# Substitutions in a minibinder against a PCRF domain-containing protein

The target is a PCRF domain-containing protein from Gammaproteobacteria.

Target sequence: MKDSIKAKLQSLIERQEEVSALLSEAGIISYHNKFRDLSKEYSHLEPIVKSFKEYTQALEDKQDAYEMLNEKDAELVEMAKEELKFA

Starting binder sequence: SREREELERLREKVERFFKEKLERFKARGNEKGEELVKKIYRNLMEFIKKIEKEDDEEAFEEDLRFLEEYIDFYFRIVNGKEELEELLNQ

The effect of each substitution is inferred from how a predictive model rates the interface, so structures and outcomes alike are computed, not measured.

## Step 1: Tyr74 to Arg and Leu87 to Gln

These helix 3 substitutions are predicted to diminish binding greatly, and the starting design remains the reference, the best design so far. Binder Tyr74 lies against target Leu23, Ile29 and Phe35 and hydrogen-bonds to the Leu23 backbone, while binder Leu87 only grazes target Lys50 and Lys53. The variant cannot be placed reliably on the target. A charged arginine probably suits the nonpolar patch poorly, though neither change is tested alone.

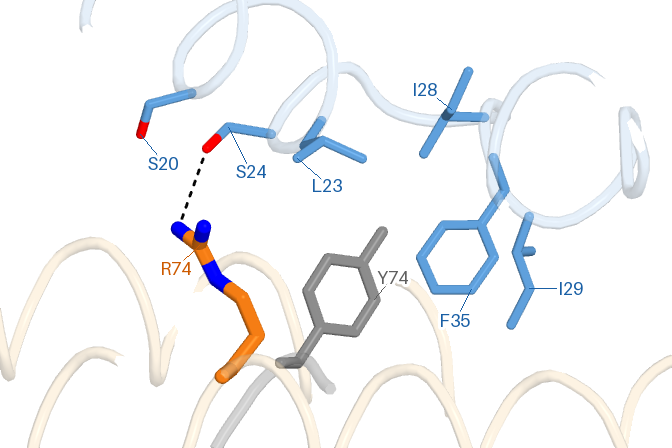
Binder Tyr74 (gray) to Arg (orange), with target residues including Leu23, Ile29 and Phe35 in blue. Only one of the repeated predictions is pictured each time, with dashes for its possible hydrogen bonds; some don't hold up in repeat predictions, and the text doesn't count them.

## Step 2: Arg42 to Lys

Changing Arg42 to Lys in helix 2 is predicted to be harmless but brings no gain, so it is not kept. The arginine hydrogen-bonds to the backbone of target Ser24, whereas the shorter lysine finds no lasting partner. That bond therefore seems dispensable here.

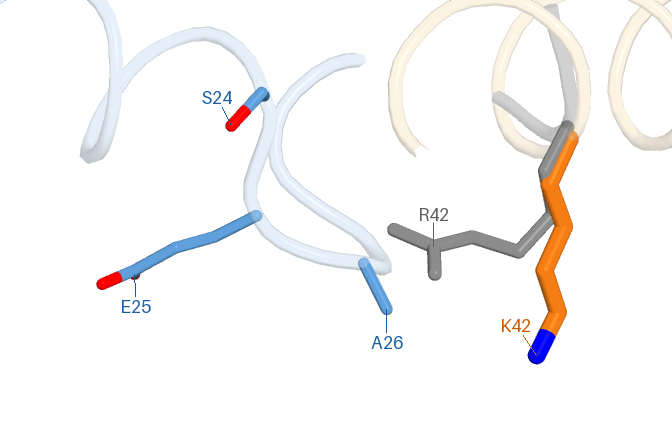
Binder Arg42 to Lys, beside target Ser24, Glu25 and Ala26.

## Step 3: Ile40 to Met and Ile77 to Val

This variant is a better predicted binder and becomes the reference. In binder helix 2, Met40 rests against target Ser24, as the isoleucine does. In helix 3, the smaller Val77 keeps contact with target Tyr42 but no longer reaches Leu23. Binder Leu36 now meets target Ser20. A flexible methionine and a trimmer valine may let the helices settle more comfortably, but the credit belongs to the pair.

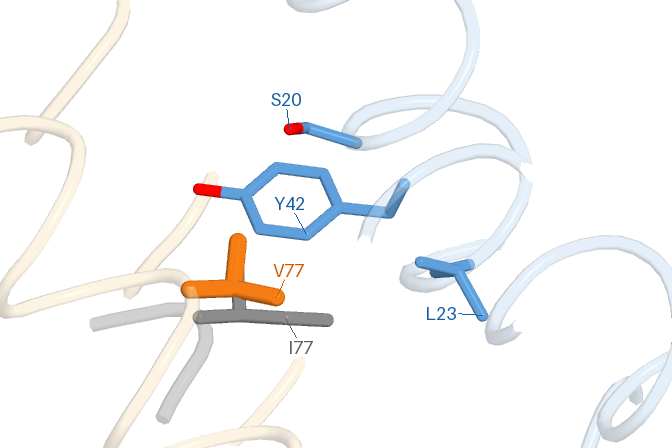
Binder Ile77 to Val, with target Ser20, Leu23 and Tyr42.

## Step 4: Tyr70 to Met

The predicted effect of this helix 3 substitution is negative, and it is dropped. Binder Tyr70 fits against target Ile29, His32 and Phe35, hydrogen-bonding to His32 and the Ile29 backbone. Methionine preserves the nonpolar contacts with Ile29 and Phe35 but loses His32 and the hydrogen bonds, which suggests that the ring and its hydroxyl offer more than hydrophobic bulk. Binder Leu36, Met40 and Arg76 also lose packing.

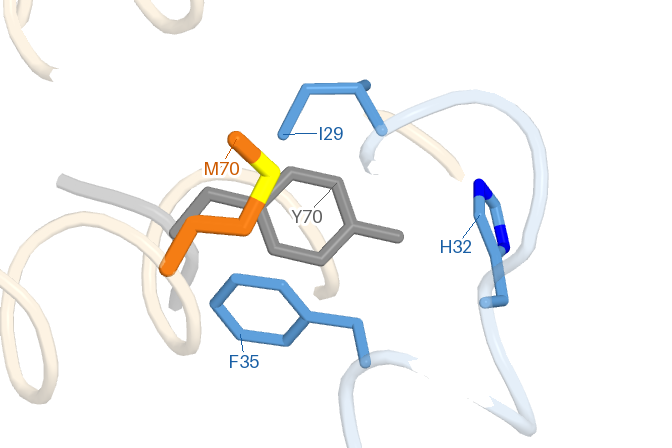
Binder Tyr70 to Met, with target Ile29, His32 and Phe35.

## Step 5: Arg28 to Leu and Arg42 to Lys

With both arginines replaced, the design is predicted to bind worse, so the reference stands. Binder position 28, in helix 1, has no stable target contact with either side chain. At position 42, lysine gives up a light touch on target Ser24 and Ala26. Binder Arg76, Leu84 and Leu88 lose or shift contacts farther away, but the local changes do not explain the result.

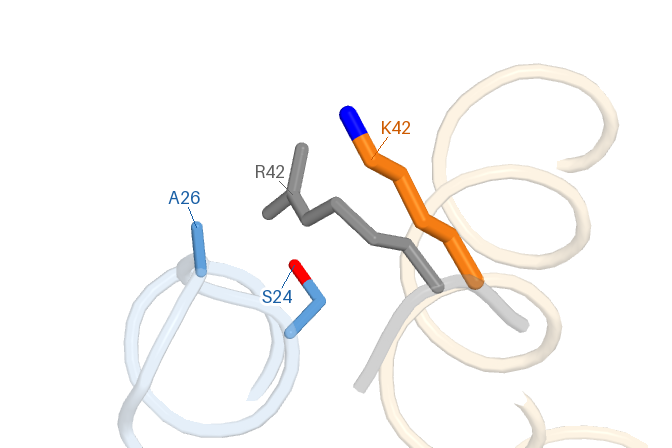
Binder Arg42 to Lys, near target Ser24 and Ala26.

## Step 6: Asn43 to Arg and Lys81 to Arg

This pair is predicted to be very harmful and is discarded. Binder Asn43, in helix 2, hydrogen-bonds to the backbone of target Ser24 and Glu25. Arginine spreads along Ser24, Glu25 and Ala26 but loses the bond to Glu25. In helix 3, binder Arg81 turns a faint contact with target Glu17 into a salt bridge. The compact amide may fit this target backbone in a way that added contacts cannot replace, although either substitution could be responsible.

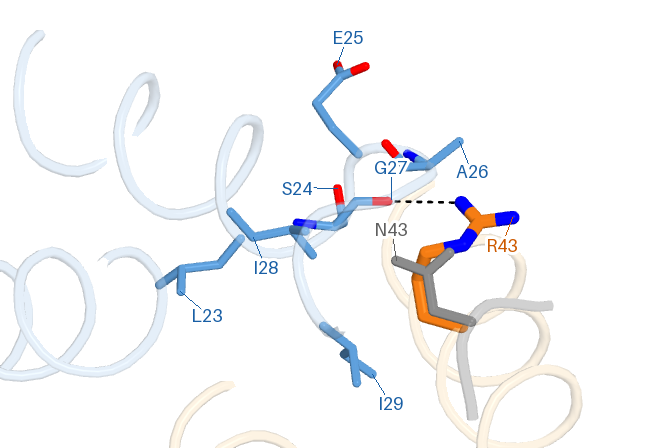
Binder Asn43 to Arg, along the target stretch from Leu23 to Ile29.

## Step 7: Arg76 to Lys

Arg76 to Lys, in helix 3, is predicted to boost binding and joins Met40 and Val77 in the reference. The arginine leans on target Ser43 and forms a salt bridge with Glu46. Lysine trades these for a hydrogen bond to Ser43.

Binder Val77 gains contact with target Ser20, and binder Leu87 with target Lys50. The slimmer side chain may allow a better fit along the helix, even though binder Leu84 loosens from target Val49 and binder Glu83 approaches the similarly charged target Glu46.

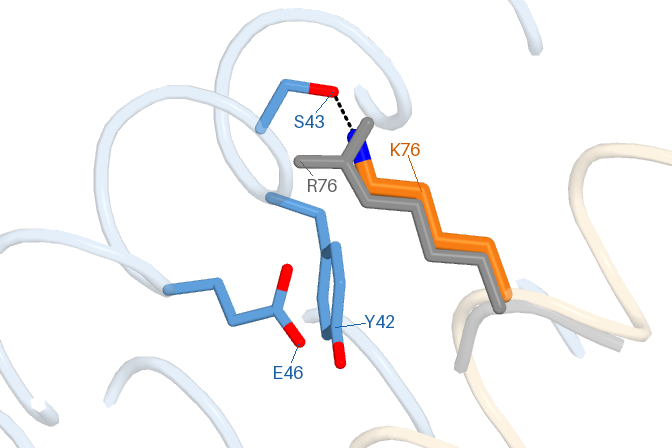
Binder Arg76 to Lys, with target Tyr42, Ser43 and Glu46.

## Step 8: Glu5 to Arg

The predicted effect of this charge reversal is neutral, and the reference keeps Glu5. Neither side chain engages the target from this helix 1 position, which probably explains why its charge matters so little.

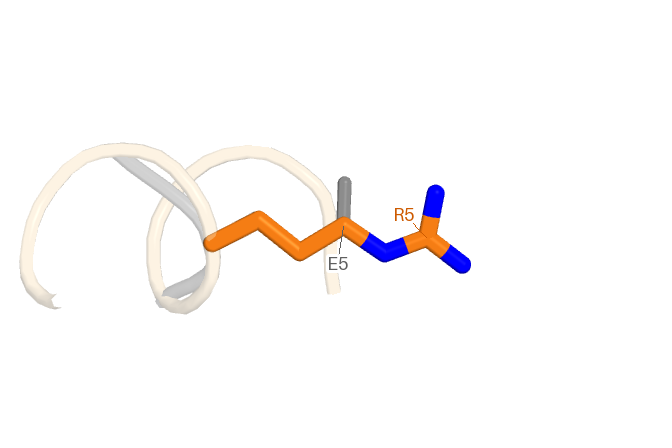
Binder Glu5 to Arg, with no target residue near enough to show.

## Step 9: Tyr70 to Met and Gly80 to Asn

Together, these helix 3 substitutions give a much poorer predicted binder, and neither is kept. Binder Met70 again lacks the hydrogen bonds to target Ile29 and His32, and binder Tyr74 slips off Ile29. Binder Asn80 presses against target Glu46, which glycine only skims. The drop is larger than in step 4, hinting at an added cost from asparagine, though the reference has since changed.

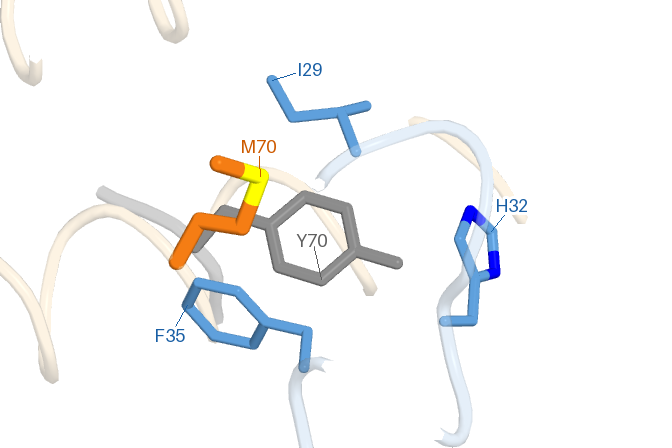
Binder Tyr70 to Met, facing target Ile29, His32 and Phe35.

## Step 10: Lys39 to Arg and Tyr70 to Met

This combination is predicted to diminish binding and is set aside. In helix 2, binder Arg39 retains the lysine's contact with target Ser24 and adds hydrogen bonds to its backbone and side chain. These apparently cannot make up for losing the tyrosine's bonds to target Ile29 and His32.

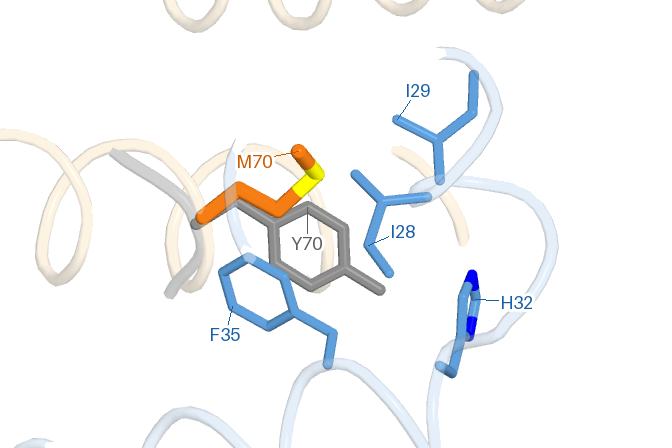
Binder Tyr70 to Met, with target Ile28, Ile29, His32 and Phe35.

## Step 11: Phe66 to Tyr

With Phe66 to Tyr in helix 3, the design is predicted to bind about as well as the reference, which stays unchanged. Either ring sits against target His32, and the added hydroxyl gains no hydrogen bond to the target. The shared aromatic surface seems to be what counts.

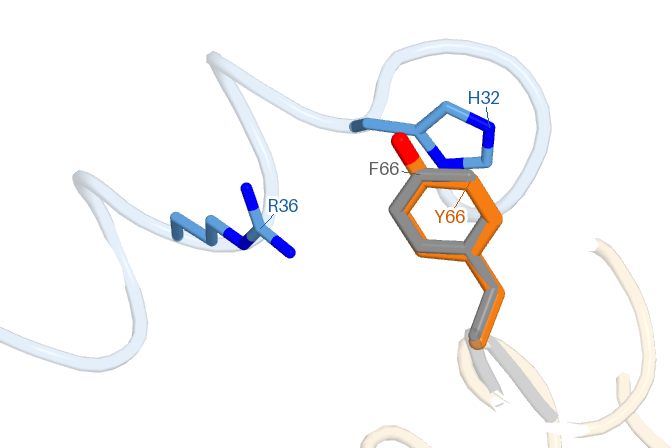
Binder Phe66 to Tyr, near target His32 and Arg36.

## Step 12: Lys39 to Arg

Alone, Lys39 to Arg is predicted to be harmless, with no benefit to carry forward. Both long, positive side chains lie against target Ser24, and the hydrogen bonds of step 10 do not appear. This points to Met70 as the likely liability in that step.

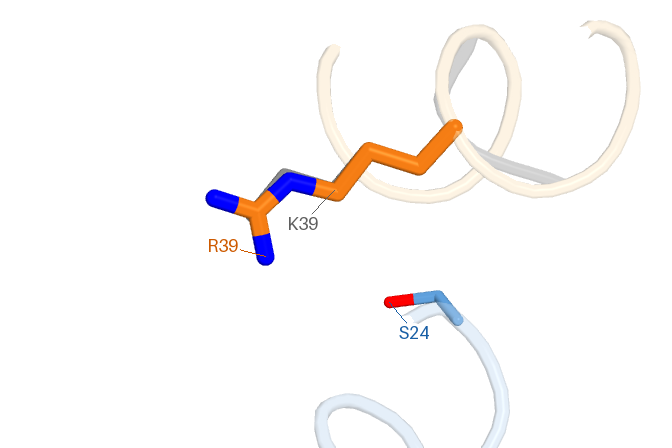
Binder Lys39 to Arg, beside target Ser24.

## Step 13: Tyr70 to Met

Made by itself on the current reference, Tyr70 to Met is predicted to be harmful, so tyrosine stays. The hydrogen bonds to target Ile29 and His32 disappear, as does binder Tyr74's contact with Ile29. Binder Phe66 gains packing against target Phe35 and Arg36, and binder Glu69 against Arg36, but this seems a poor replacement for the tyrosine's combination of shape and polarity.

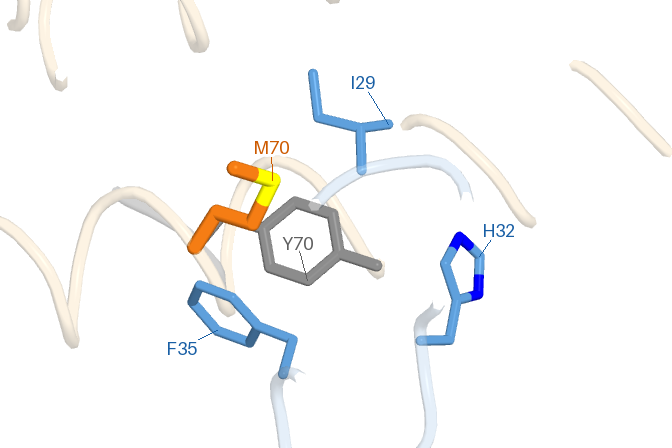
Binder Tyr70 to Met, among target Ile29, His32 and Phe35.

## Step 14: Asn43 to Leu and Glu69 to Asp

The predicted effect is strongly negative, and the reference holds. Binder Leu43 covers target Ser24, Glu25 and Ala26, but its side chain cannot hydrogen-bond to their backbone. In helix 3, shortening binder Glu69 to aspartate keeps the charge yet breaks the salt bridge with target Arg36, presumably for lack of reach. Binder Leu36, Tyr74 and Lys76 lose contacts too. Each substitution removes a polar interaction, and their costs cannot be separated.

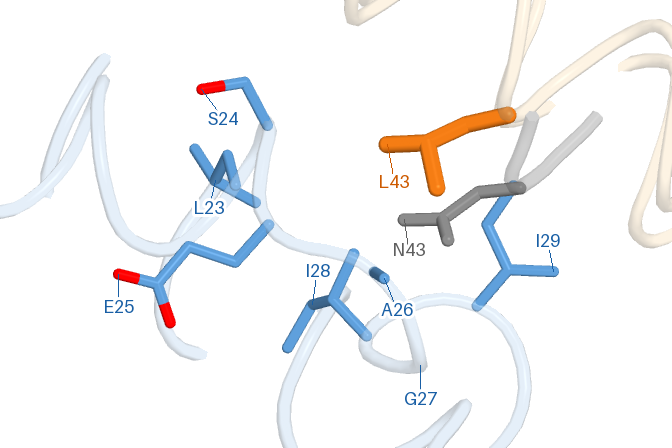
Binder Asn43 to Leu, along target residues Leu23 to Ile29.

## Step 15: Phe66 to Tyr and Leu84 to Phe

This variant is predicted to bind far worse and is dropped. Binder Tyr66 still meets target His32 and is neutral alone, so suspicion falls on position 84 in helix 3. Leucine there sits loosely near target Ile13, Gln16 and Val49, whereas phenylalanine lies against Lys50 and Lys53. The bulky ring may displace the helix, since binder Lys76 and Val77 lose their respective holds on target Ser43 and Ser20.

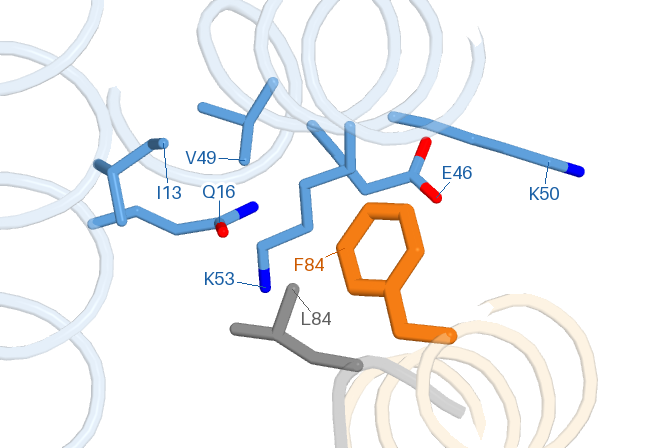
Binder Leu84 to Phe, with target residues including Ile13, Val49, Lys50 and Lys53.

## Step 16: Glu69 to Ile and Leu84 to Gln

These substitutions are predicted to diminish binding sharply, and neither is adopted. Binder Ile69 has no charge to pair with target Arg36, and the polar Gln84 only brushes target Val49 and Lys53. Binder Tyr74, Lys76 and Val77 lose contacts, although Arg42 gains some. The missing salt bridge, the loss of a nonpolar side chain at 84, or both could account for the decline.

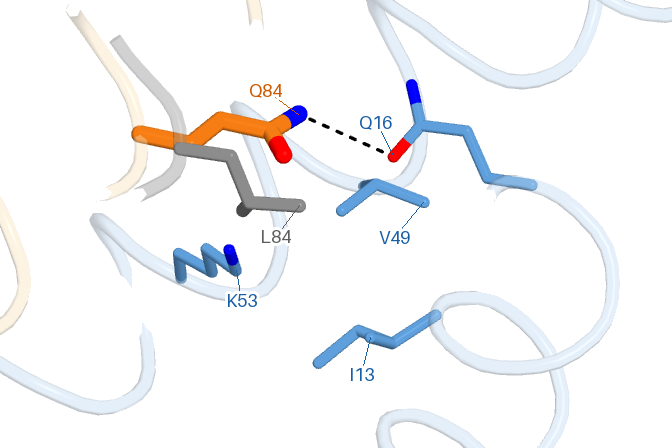
Binder Leu84 to Gln, with target Ile13, Gln16, Val49 and Lys53.

## Step 17: Phe73 to Trp and Leu87 to Met

This helix 3 pair yields a poorer predicted binder, leaving the reference in place. Binder Phe73 nestles among target Leu23, Phe35, Ser39 and Tyr42. Tryptophan reaches Ser43 but leaves Leu23 and Tyr42, and binder Lys76 loses its bond to Ser43. Binder Met87 touches target Lys50 and Lys53 just as leucine does, so the larger ring is the likelier cause, though it is not tested alone.

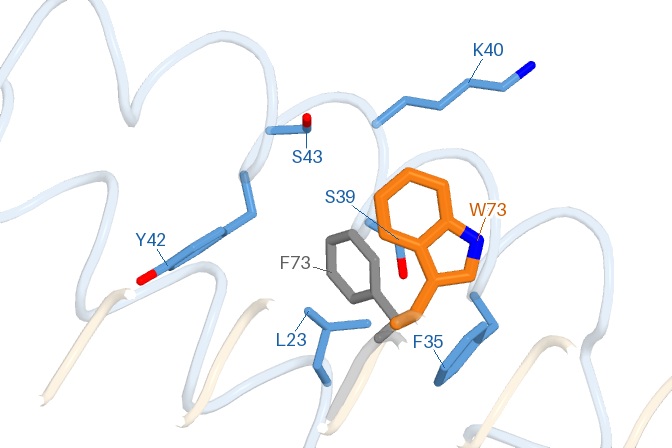
Binder Phe73 to Trp, with target residues including Leu23, Phe35, Ser39, Tyr42 and Ser43.

## Step 18: Gly80 to Asn

On its own, Gly80 to Asn is predicted to be harmful and is not kept. Glycine hardly reaches target Tyr42 and Glu46, while asparagine hydrogen-bonds to the first and rests on the second. Meanwhile, binder Val77 parts from target Ser20, and binder Leu87 from target Lys50. Filling this space may prop the helices apart, at a cost greater than the local gain.

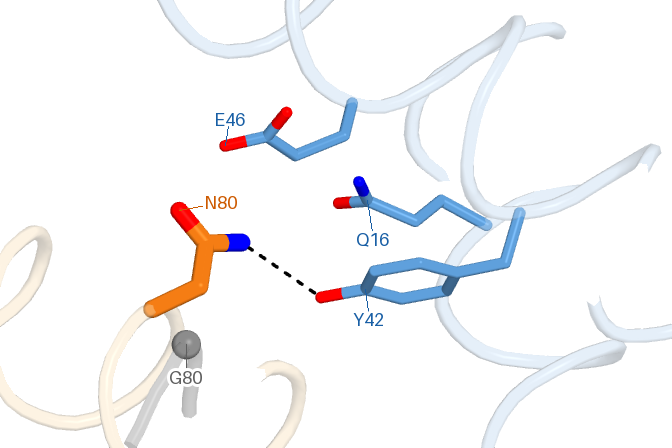
Binder Gly80 to Asn, with target Gln16, Tyr42 and Glu46.

## The final design: Ile40 to Met, Arg76 to Lys and Ile77 to Val

The reference from step 7 is the best design overall. It is predicted to bind far better than the starting design, and its interface is modelled with confidence.

Final binder sequence: SREREELERLREKVERFFKEKLERFKARGNEKGEELVKKMYRNLMEFIKKIEKEDDEEAFEEDLRFLEEYIDFYFKVVNGKEELEELLNQ

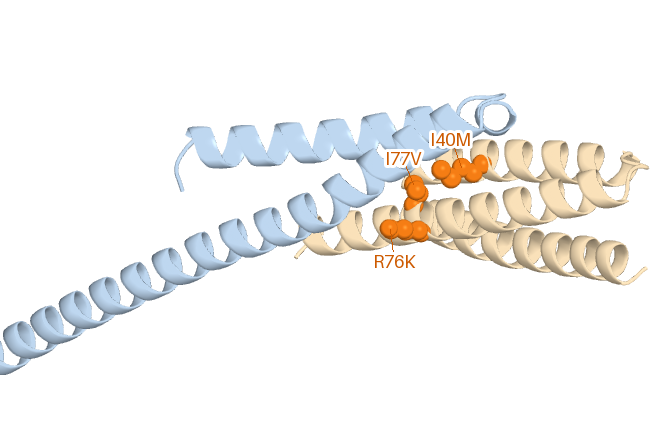
The final complex, with the target pale blue, the binder pale orange, and the substituted Met40, Lys76 and Val77 as orange spheres.

## What this target wants from a binder

The predictions favor an aromatic core on binder helix 3, with Tyr70, Phe73 and Tyr74 covering the target surface formed by Leu23, Ile29, His32, Phe35 and Tyr42. The tyrosines supply hydrogen bonds as well as packing, and the evidence is most direct for Tyr70. Position 66 accepts phenylalanine or tyrosine.

Around that core, the favored binder has Lys76 bonding to target Ser43, along with the nonpolar pair Met40 and Val77. Paired substitutions also suggest keeping the amide of Asn43 for the backbone of target Ser24 and Glu25, the reach and charge of Glu69 for target Arg36, and a medium-sized aliphatic residue at 84.

The predictions argue against methionine at binder position 70 and asparagine in place of Gly80. Less directly, they disfavor arginine at 74, tryptophan at 73, arginine or leucine at 43, aspartate or isoleucine at 69, and phenylalanine or glutamine at 84. Overall, they favor side chains that preserve the fit along the whole helix over larger ones that add a local contact at its expense.